The target was the NC1 domain of the human collagen alpha-3(IV) chain.

Target sequence: GFVFTRHSQTTAIPSCPEGTVPLYSGFSFLFVQGNQRAHGQDLGTLGSCLQRFTTMPFLFCNVNDVCNFASRNDYSYWLSTPALMPMNMAPITGRALEPYISRCTVCEGPAIAIAVHSQTTDIPPCPHGWISLWKGFSFIMFTSAGSEGTGQALASPGSCLEEFRASPFLECHGRGTCNYYSNSYSFWLASLNPERMFRKPIPSTVKAGELEKIISRCQVCMKKR

Starting minibinder sequence: DDNTIGRVFPVPMDPDDEDGEENVMAVLNIGPKDTTDAEFDRVFERHKPQLRRILQPLYDRLKS

The predicted pose of the binder on its target:
């Protein structure tokens, strides 16, 4: 069968869409950064759903086969829930992290799942003969300030996040703490004014309250059998 | 909610006409509230080739 990952962006383990079956669930893993190297996961793939959460899911090894675990200036990034971090920004560790980490399920279906993007604020229809798996917002890429990001293929279910969040990630440190990261960026497909389609947009600043209103919508679809 | 800001950018899809008014796609870049225009521009320019590659299939479909 065909495998894809669904992310709840909440603490709830998401169900698999009708017509598909769950294989396993986990925590929504997005991106690692360490020693000037970065590696991101396409959120539609099984690599983005780790069955165990850890603040540093990697060992970093040098050319002499000496490996270090979880004690460096290394970061992992996970999709977040809507839960608010404590106002005093005290480090959060251990099981106290669970309310902030999105859950995921790896699903198997009889056909490939694809994302369709409207480039408007309207949910696009699935192609004729395809069924809807979920609806969302057109997500392209997450990056940190110091590294090159990894993007989602626009056909991937990972490019269609069910919830928009301006800062959709949680940054975790190898020392076992996490918080929201202030020096990270996300890229989303922008909606187009139909009257100005094919015209060059003028770069413009958008305030937080207006962000969701200009993001392209999407739907993940699977061919009906 | 007030902790982020965004900036809309054109992504030129024709590498031989980066300043042209046609053949562009649009993306929204979102960053921390204190991100300056210069910082947004720097991040955008660093990622522009990757953004172009990601957007190419959608752009090709619209052009045809």
């Amino acid at each position: 069968g065909f495998v894809f990952t669904r992310h709840s962006q909440t603490t709830a383990i998401p169900s698999c869409p009708e017509g598909t079956v769950p294989l396993y669930s986990g925590f929504s893993f997005l991106f690692v950064q360490g020693n000037q190297r970065a590696h991101g996961q396409d959120l539609g793939t099984l690599g983005s759903c780790l069955q165990r959460f850890t603040t540093m899911p990697f060992l970093f090894c040098n050319v002499n086969d000496v490996c270090n675990f979880a004690s460096r200036n290394d970061y992992s990034y996970w999709l977040s829930t809507p839960a608010l971090m404590p106002m005093n920004m005290a480090p959060i560790t251990g099981r106290a992290l669970e309310p902030y980490i999105s859950r995921c399920t790896v699903c198997e279906g009889p056909a490939i799942a694809i994302a369709v993007h409207s480039q408007t604020t309207d949910i696009p229809p699935c192609p004729h003969g395809w069924i809807s798996l979920w609806k969302g917002f057109s997500f392209i890429m997450f990056t940190s300030a110091g590294s090159e990001g990894t993007g989602q293929a626009l056909a991937s279910p990972g490019s269609c996040l069910e919830e928009f969040r301006a800062s959709p990630f949680l940054e975790c440190h190898g020392r076992g703490t996490c918080n929201y990261y202030s020096n990270s960026y996300s890229f989303w497909l922008a909606s187009l004014n139909p009257e100005r389609m094919f015209r060059k947009p003028i770069p413009s600043t958008v305030k937080a309250g207006e962000l969701e209103k200009i993001i392209s919508r999407c739907q993940v679809c699977m061919k009906k059998r | 909610d007030d902790n982020t800001i965004g900036r809309v950018f054109p992504v030129p899809m024709d590498p031989d006409d980066e300043d042209g008014e046609e053949n562009v796609m649009a993306v929204l870049n979102i960053g921390p509230k204190d991100t300056t225009d210069a910082e947004f521009d720097r991040v955008f320019e660093r990622h522009k080739p990757q953004l172009r590659r990601i957007l190419q299939p959608l752009y090709d479909r619209l052009k045809s």

All structures and binding effects described here were predicted, not measured.

The first step, Gly20Trp/Glu21Trp/Val27Tyr, underperformed the starting design in silico by a wide margin. Binder Glu21 had formed a backbone hydrogen bond with target Lys200, which Gly20 only grazed, while Val27 in the second strand had rested on target Ile140. With aromatic residues at all three positions, the binder could not be placed reliably. Excess bulk was a possible cause, but no single swap could be blamed. The starting design remained the baseline.

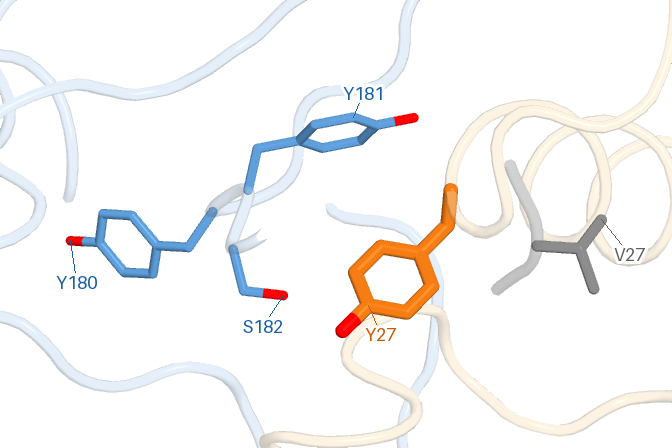
Val27Tyr near target Tyr180, Tyr181 and Ser182, with the old binder overlaid on the new pose, the old side chain gray, the new one orange and target residues blue. Each close-up shows one of several predicted models, with close polar atoms joined by dashes; the text goes by what most predictions agree on, which may be fewer bonds.

Ile5Phe/Leu51Phe performed about as well as the baseline and was not kept. Position 5, in the binder's first strand, lay against target Thr205 with either side chain. In the helix, Phe51 retained leucine's contacts with target Met141 and Phe187 and also reached Ile140. This hydrophobic patch seemed to have room for a ring, although binder His47 lost its hydrogen bond to target Thr143.

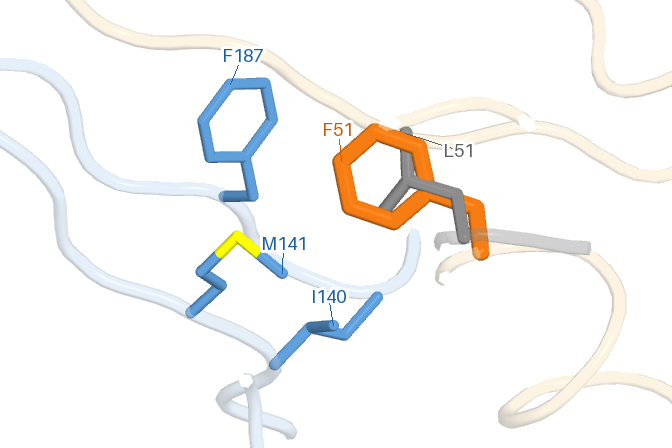
Leu51Phe beside target Ile140, Met141 and Phe187.

The charge-preserving pair Glu22Asp/Lys63Arg also matched the baseline, which stayed in place. Binder loop residue 22 only brushed target Phe198 before and after, and helix residue 63 made no lasting contact in either form, consistent with the unchanged prediction.

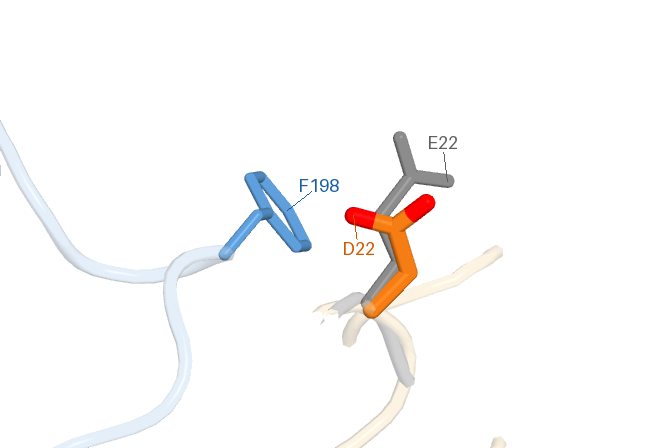
Glu22Asp near target Phe198.

With Ile30Val/Leu62Arg, computed performance was again level, and neither swap was retained. In the second strand, the smaller Val30 kept the backbone bond to target Ser186 and the packing on Ala166 and Leu211, but no longer reached Phe164 or Trp188. In the helix, Arg62 replaced a scarcely engaged leucine, touching target Met197 and hydrogen-bonding to its backbone. Gain and loss may have cancelled.

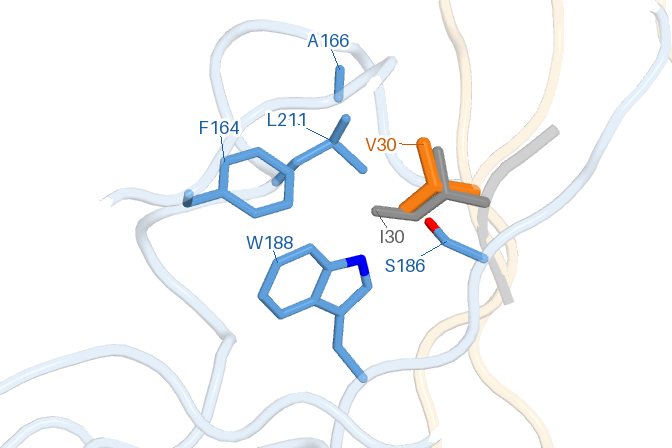
Ile30Val among target Phe164, Ala166, Ser186, Trp188 and Leu211.

Leu28Met/Leu58Ser underperformed in silico and was discarded. Binder Met28 preserved the strand's backbone bond to target Trp188 and its contacts with Leu211, Ile214 and Ile215, adding Val206. In the helix, however, Leu58 had covered target Gln119 and Leu154, whereas the small, polar serine hardly reached Leu154. That lost packing was the likelier cause, though the swaps were not tested separately.

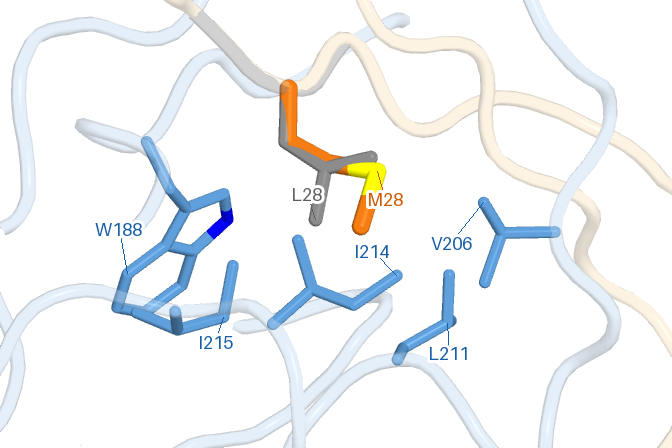
Leu28Met with target Trp188, Val206, Leu211, Ile214 and Ile215.

The next step, Gly20Trp/Leu28Ile, outperformed the baseline in silico and replaced it. Binder Trp20 lay against target Lys200, whose long aliphatic stem can support an aromatic ring. Ile28 kept the backbone bond to target Trp188 and gained packing on that residue and Val206, while losing Ile215. Its beta-branched shape generally suits strands, so either swap could have helped. Gly20Trp was evidently tolerable, which shifted suspicion for the first step toward its two companions.

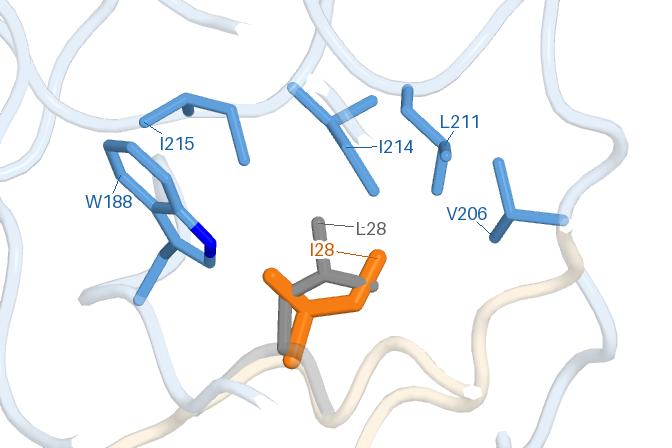
Leu28Ile with target Trp188, Val206, Leu211, Ile214 and Ile215.

Against this new baseline, Val8Leu/Asn29Thr/Phe40Tyr underperformed and was dropped. Leu8 held the first strand's backbone bond to target Ser204 but lost valine's contact with Pro201. Binder Thr29 touched target Tyr185 and Phe187 as asparagine had, and Tyr40 in the helix engaged Tyr185 more fully than phenylalanine. Elsewhere, binder Trp20 left target Lys200. The losses around target Lys200 and Pro201 may have outweighed the gains.

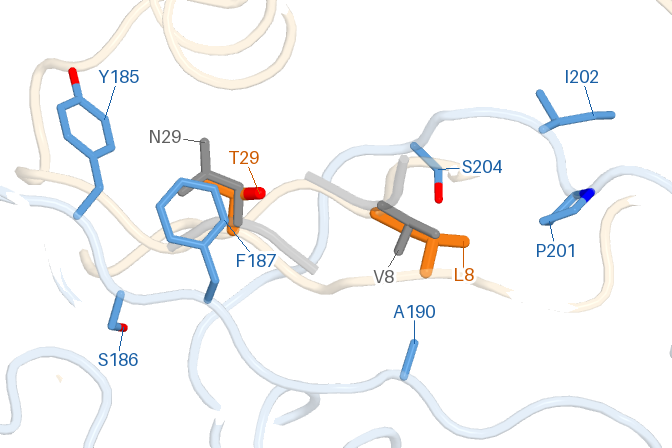
Val8Leu/Asn29Thr with target residues including Tyr185, Phe187, Pro201 and Ser204.

Val24His/Lys63Arg outperformed the baseline in silico, and both swaps were carried forward. The contacts did little to explain why. Like valine, His24 in the second strand bonded to the backbone of target Phe198 and leaned on Lys200. Binder residue 63, by now touching target Phe198, did so as either lysine or arginine. Elsewhere, binder Glu39 gained contact with target Tyr185.

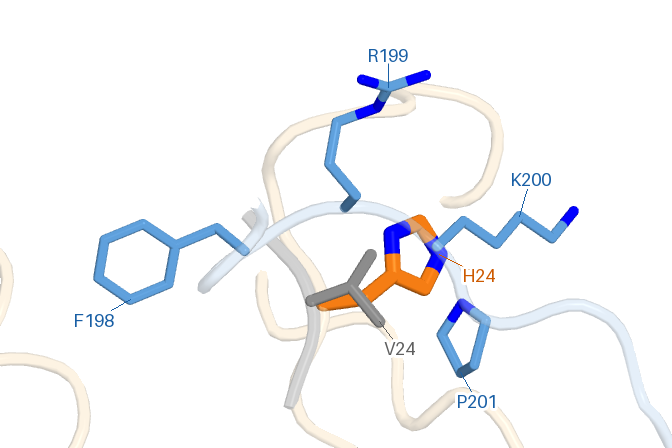
Val24His beside target Phe198, Arg199, Lys200 and Pro201.

Ile28Leu/Asn29Leu made no appreciable computed difference, so the baseline stood. Restoring leucine at binder position 28 exchanged contact with target Ala190 for Leu211, and Leu29 lay on target Phe187 just as asparagine had. Both leucine isomers thus appeared acceptable at position 28.

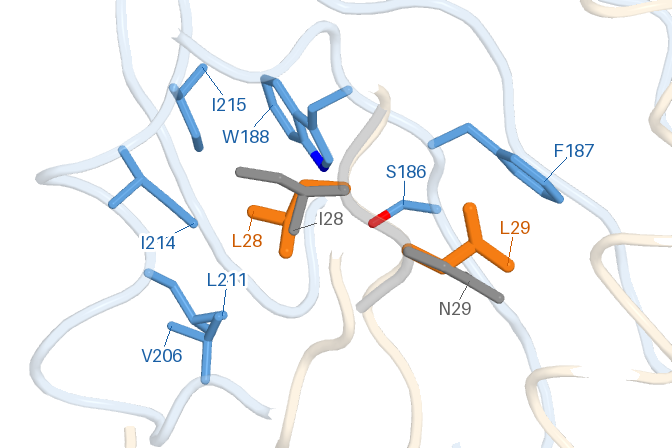
Ile28Leu/Asn29Leu with target residues including Phe187, Trp188, Leu211, Ile214 and Ile215.

Pro10Gln/His47Thr underperformed heavily in silico and was rejected. In the helix, Thr47 still touched target Met141, Thr143 and Phe187, but lacked histidine's contact with Glu148 and its hydrogen bond to the Gly149 backbone. Binder Gln10 gained a bond to the backbone of target Pro201, yet removed proline's rigidity from the first strand. Binder Asn23 and His24 also lost their backbone bonds to target Phe198. Either shorter reach or greater flexibility could have been responsible.

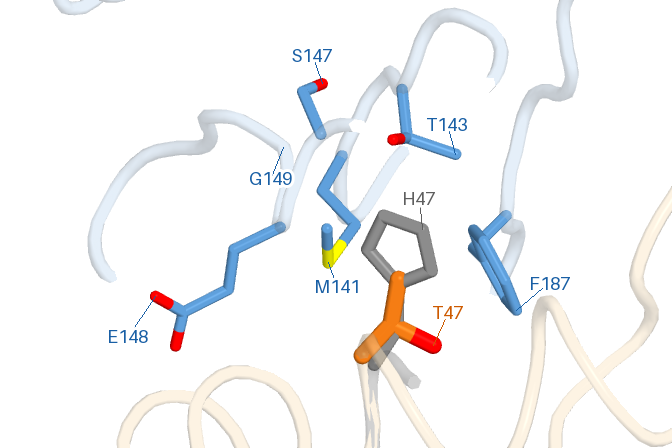
His47Thr among target Met141, Thr143, Ser147, Glu148, Gly149 and Phe187.

His24Trp/Tyr59Phe likewise fell far short of the baseline. Binder Trp24 spread over target Lys200 and Pro201 but lost the backbone bond to Phe198, and the backbone bonds from binder Glu21 and Asn23 disappeared too. In the helix, Phe59 did not maintain tyrosine's contact with target Phe198. The pair, which was not kept, seemed to disrupt pairing along this target loop.

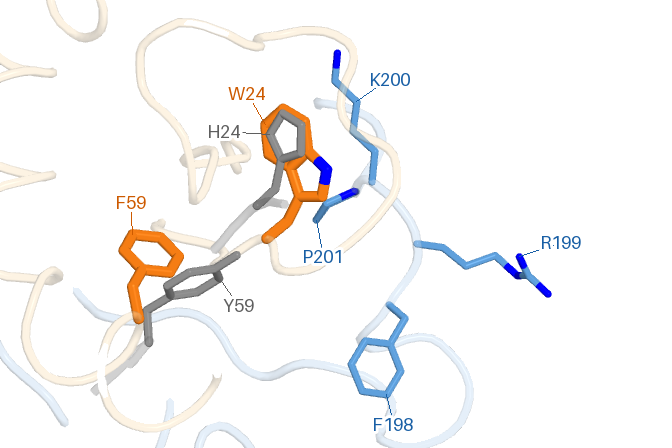
His24Trp/Tyr59Phe beside target Phe198, Arg199, Lys200 and Pro201.

The triple swap Thr4Trp/Val43Tyr/Phe44Met greatly underperformed in silico and was set aside. Thr4 in the first strand had sat against target Ala166. In the helix, Val43 had lain on target Tyr185 and Phe187, with Phe44 only skimming the latter. The variant gave no dependable binding geometry, so crowding by the larger rings at binder positions 4 or 43 remained a conjecture.

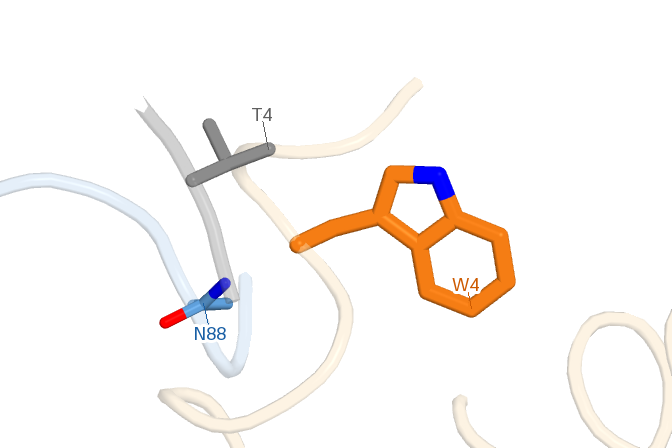
Thr4Trp near target Asn88, with the old binder overlaid on the new pose.

Ala26Met/Gln50Val was on a par with the baseline and was not adopted. Met26 kept the second strand's backbone bond to target Ala190 and extended to Leu192. In the helix, Val50 still touched target Met141, but its nonpolar side chain could not reproduce glutamine's hydrogen bond to the Gly149 backbone. Added packing may have offset the lost bond.

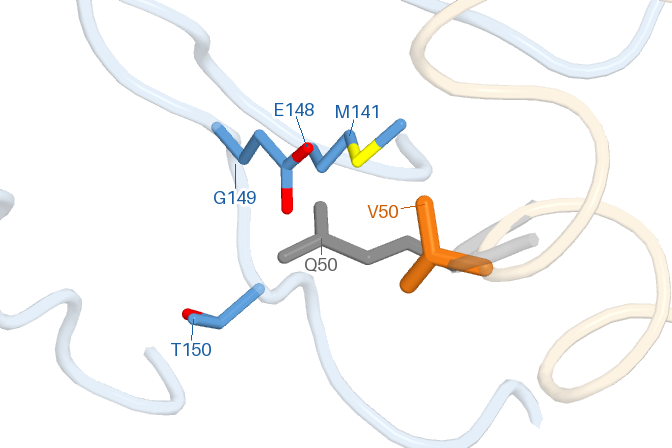
Gln50Val beside target Met141, Glu148, Gly149 and Thr150.

Phe9Leu/Glu22Asp/Asn29Leu slightly outperformed the baseline in silico and was accepted. Where binder Glu22 had made only glancing contact, Asp22 formed a salt bridge with target Arg199, as did binder Glu21. Residue 9 in the first strand stayed peripheral, and Leu29 kept asparagine's contact with target Phe187. Charge pairing was a plausible source of the gain, but Glu22Asp and Asn29Leu had each appeared in a neutral step, and no swap could be credited alone.

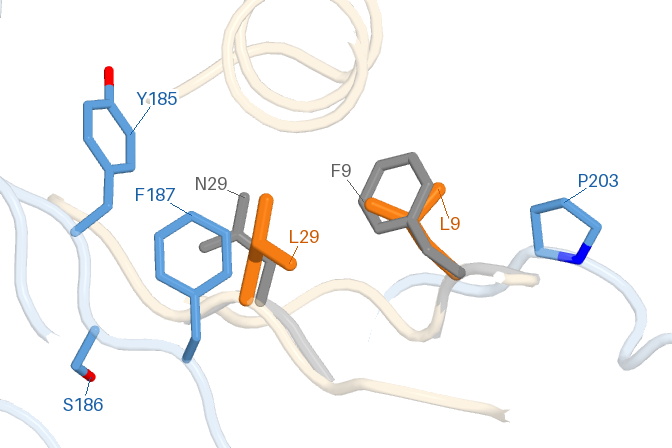
Asn29Leu and Phe9Leu with target Tyr185, Ser186, Phe187 and Pro203.

This design was the best overall. It carried Phe9Leu/Gly20Trp/Glu22Asp/Val24His/Leu28Ile/Asn29Leu/Lys63Arg, far outperformed the starting design in silico and had a confidently predicted interface.

Final sequence: DDNTIGRVLPVPMDPDDEDWEDNHMAVILIGPKDTTDAEFDRVFERHKPQLRRILQPLYDRLRS

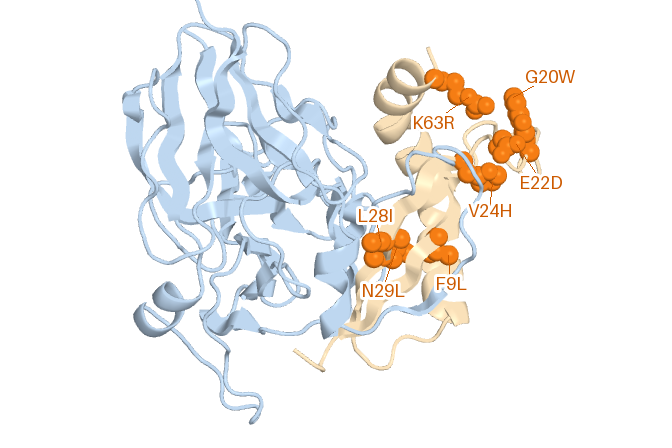
The final complex, with the target pale blue, the binder pale orange and side chains that differ from the start as orange spheres.

Taken together, the predictions favored a binder that paired its backbone with the target's: positions 6 and 8 with target Val206 and Ser204, positions 26, 28 and 30 with Ala190, Trp188 and Ser186, and positions 21, 23 and 24 with Lys200 and Phe198. Branched hydrophobic side chains suited binder positions 28 and 30, and acidic ones at 21 and 22 complemented target Arg199. The favored helix presented nonpolar Val43, Leu51, Ile54 and Leu58 to the target surface around Phe187, Met141, Ile140 and Leu154, while binder His47 and Gln50 reached the backbone of target Gly149.

The predictions disfavored combinations that put large aromatics at binder positions 4, 21, 24, 27 or 43, shortened His47 or Leu58, or replaced Val8, Pro10 or Tyr59, although none of these swaps was tested alone. Extra side-chain contact did not appear to compensate when binder positions 23 and 24 lost their backbone pairing with target Phe198.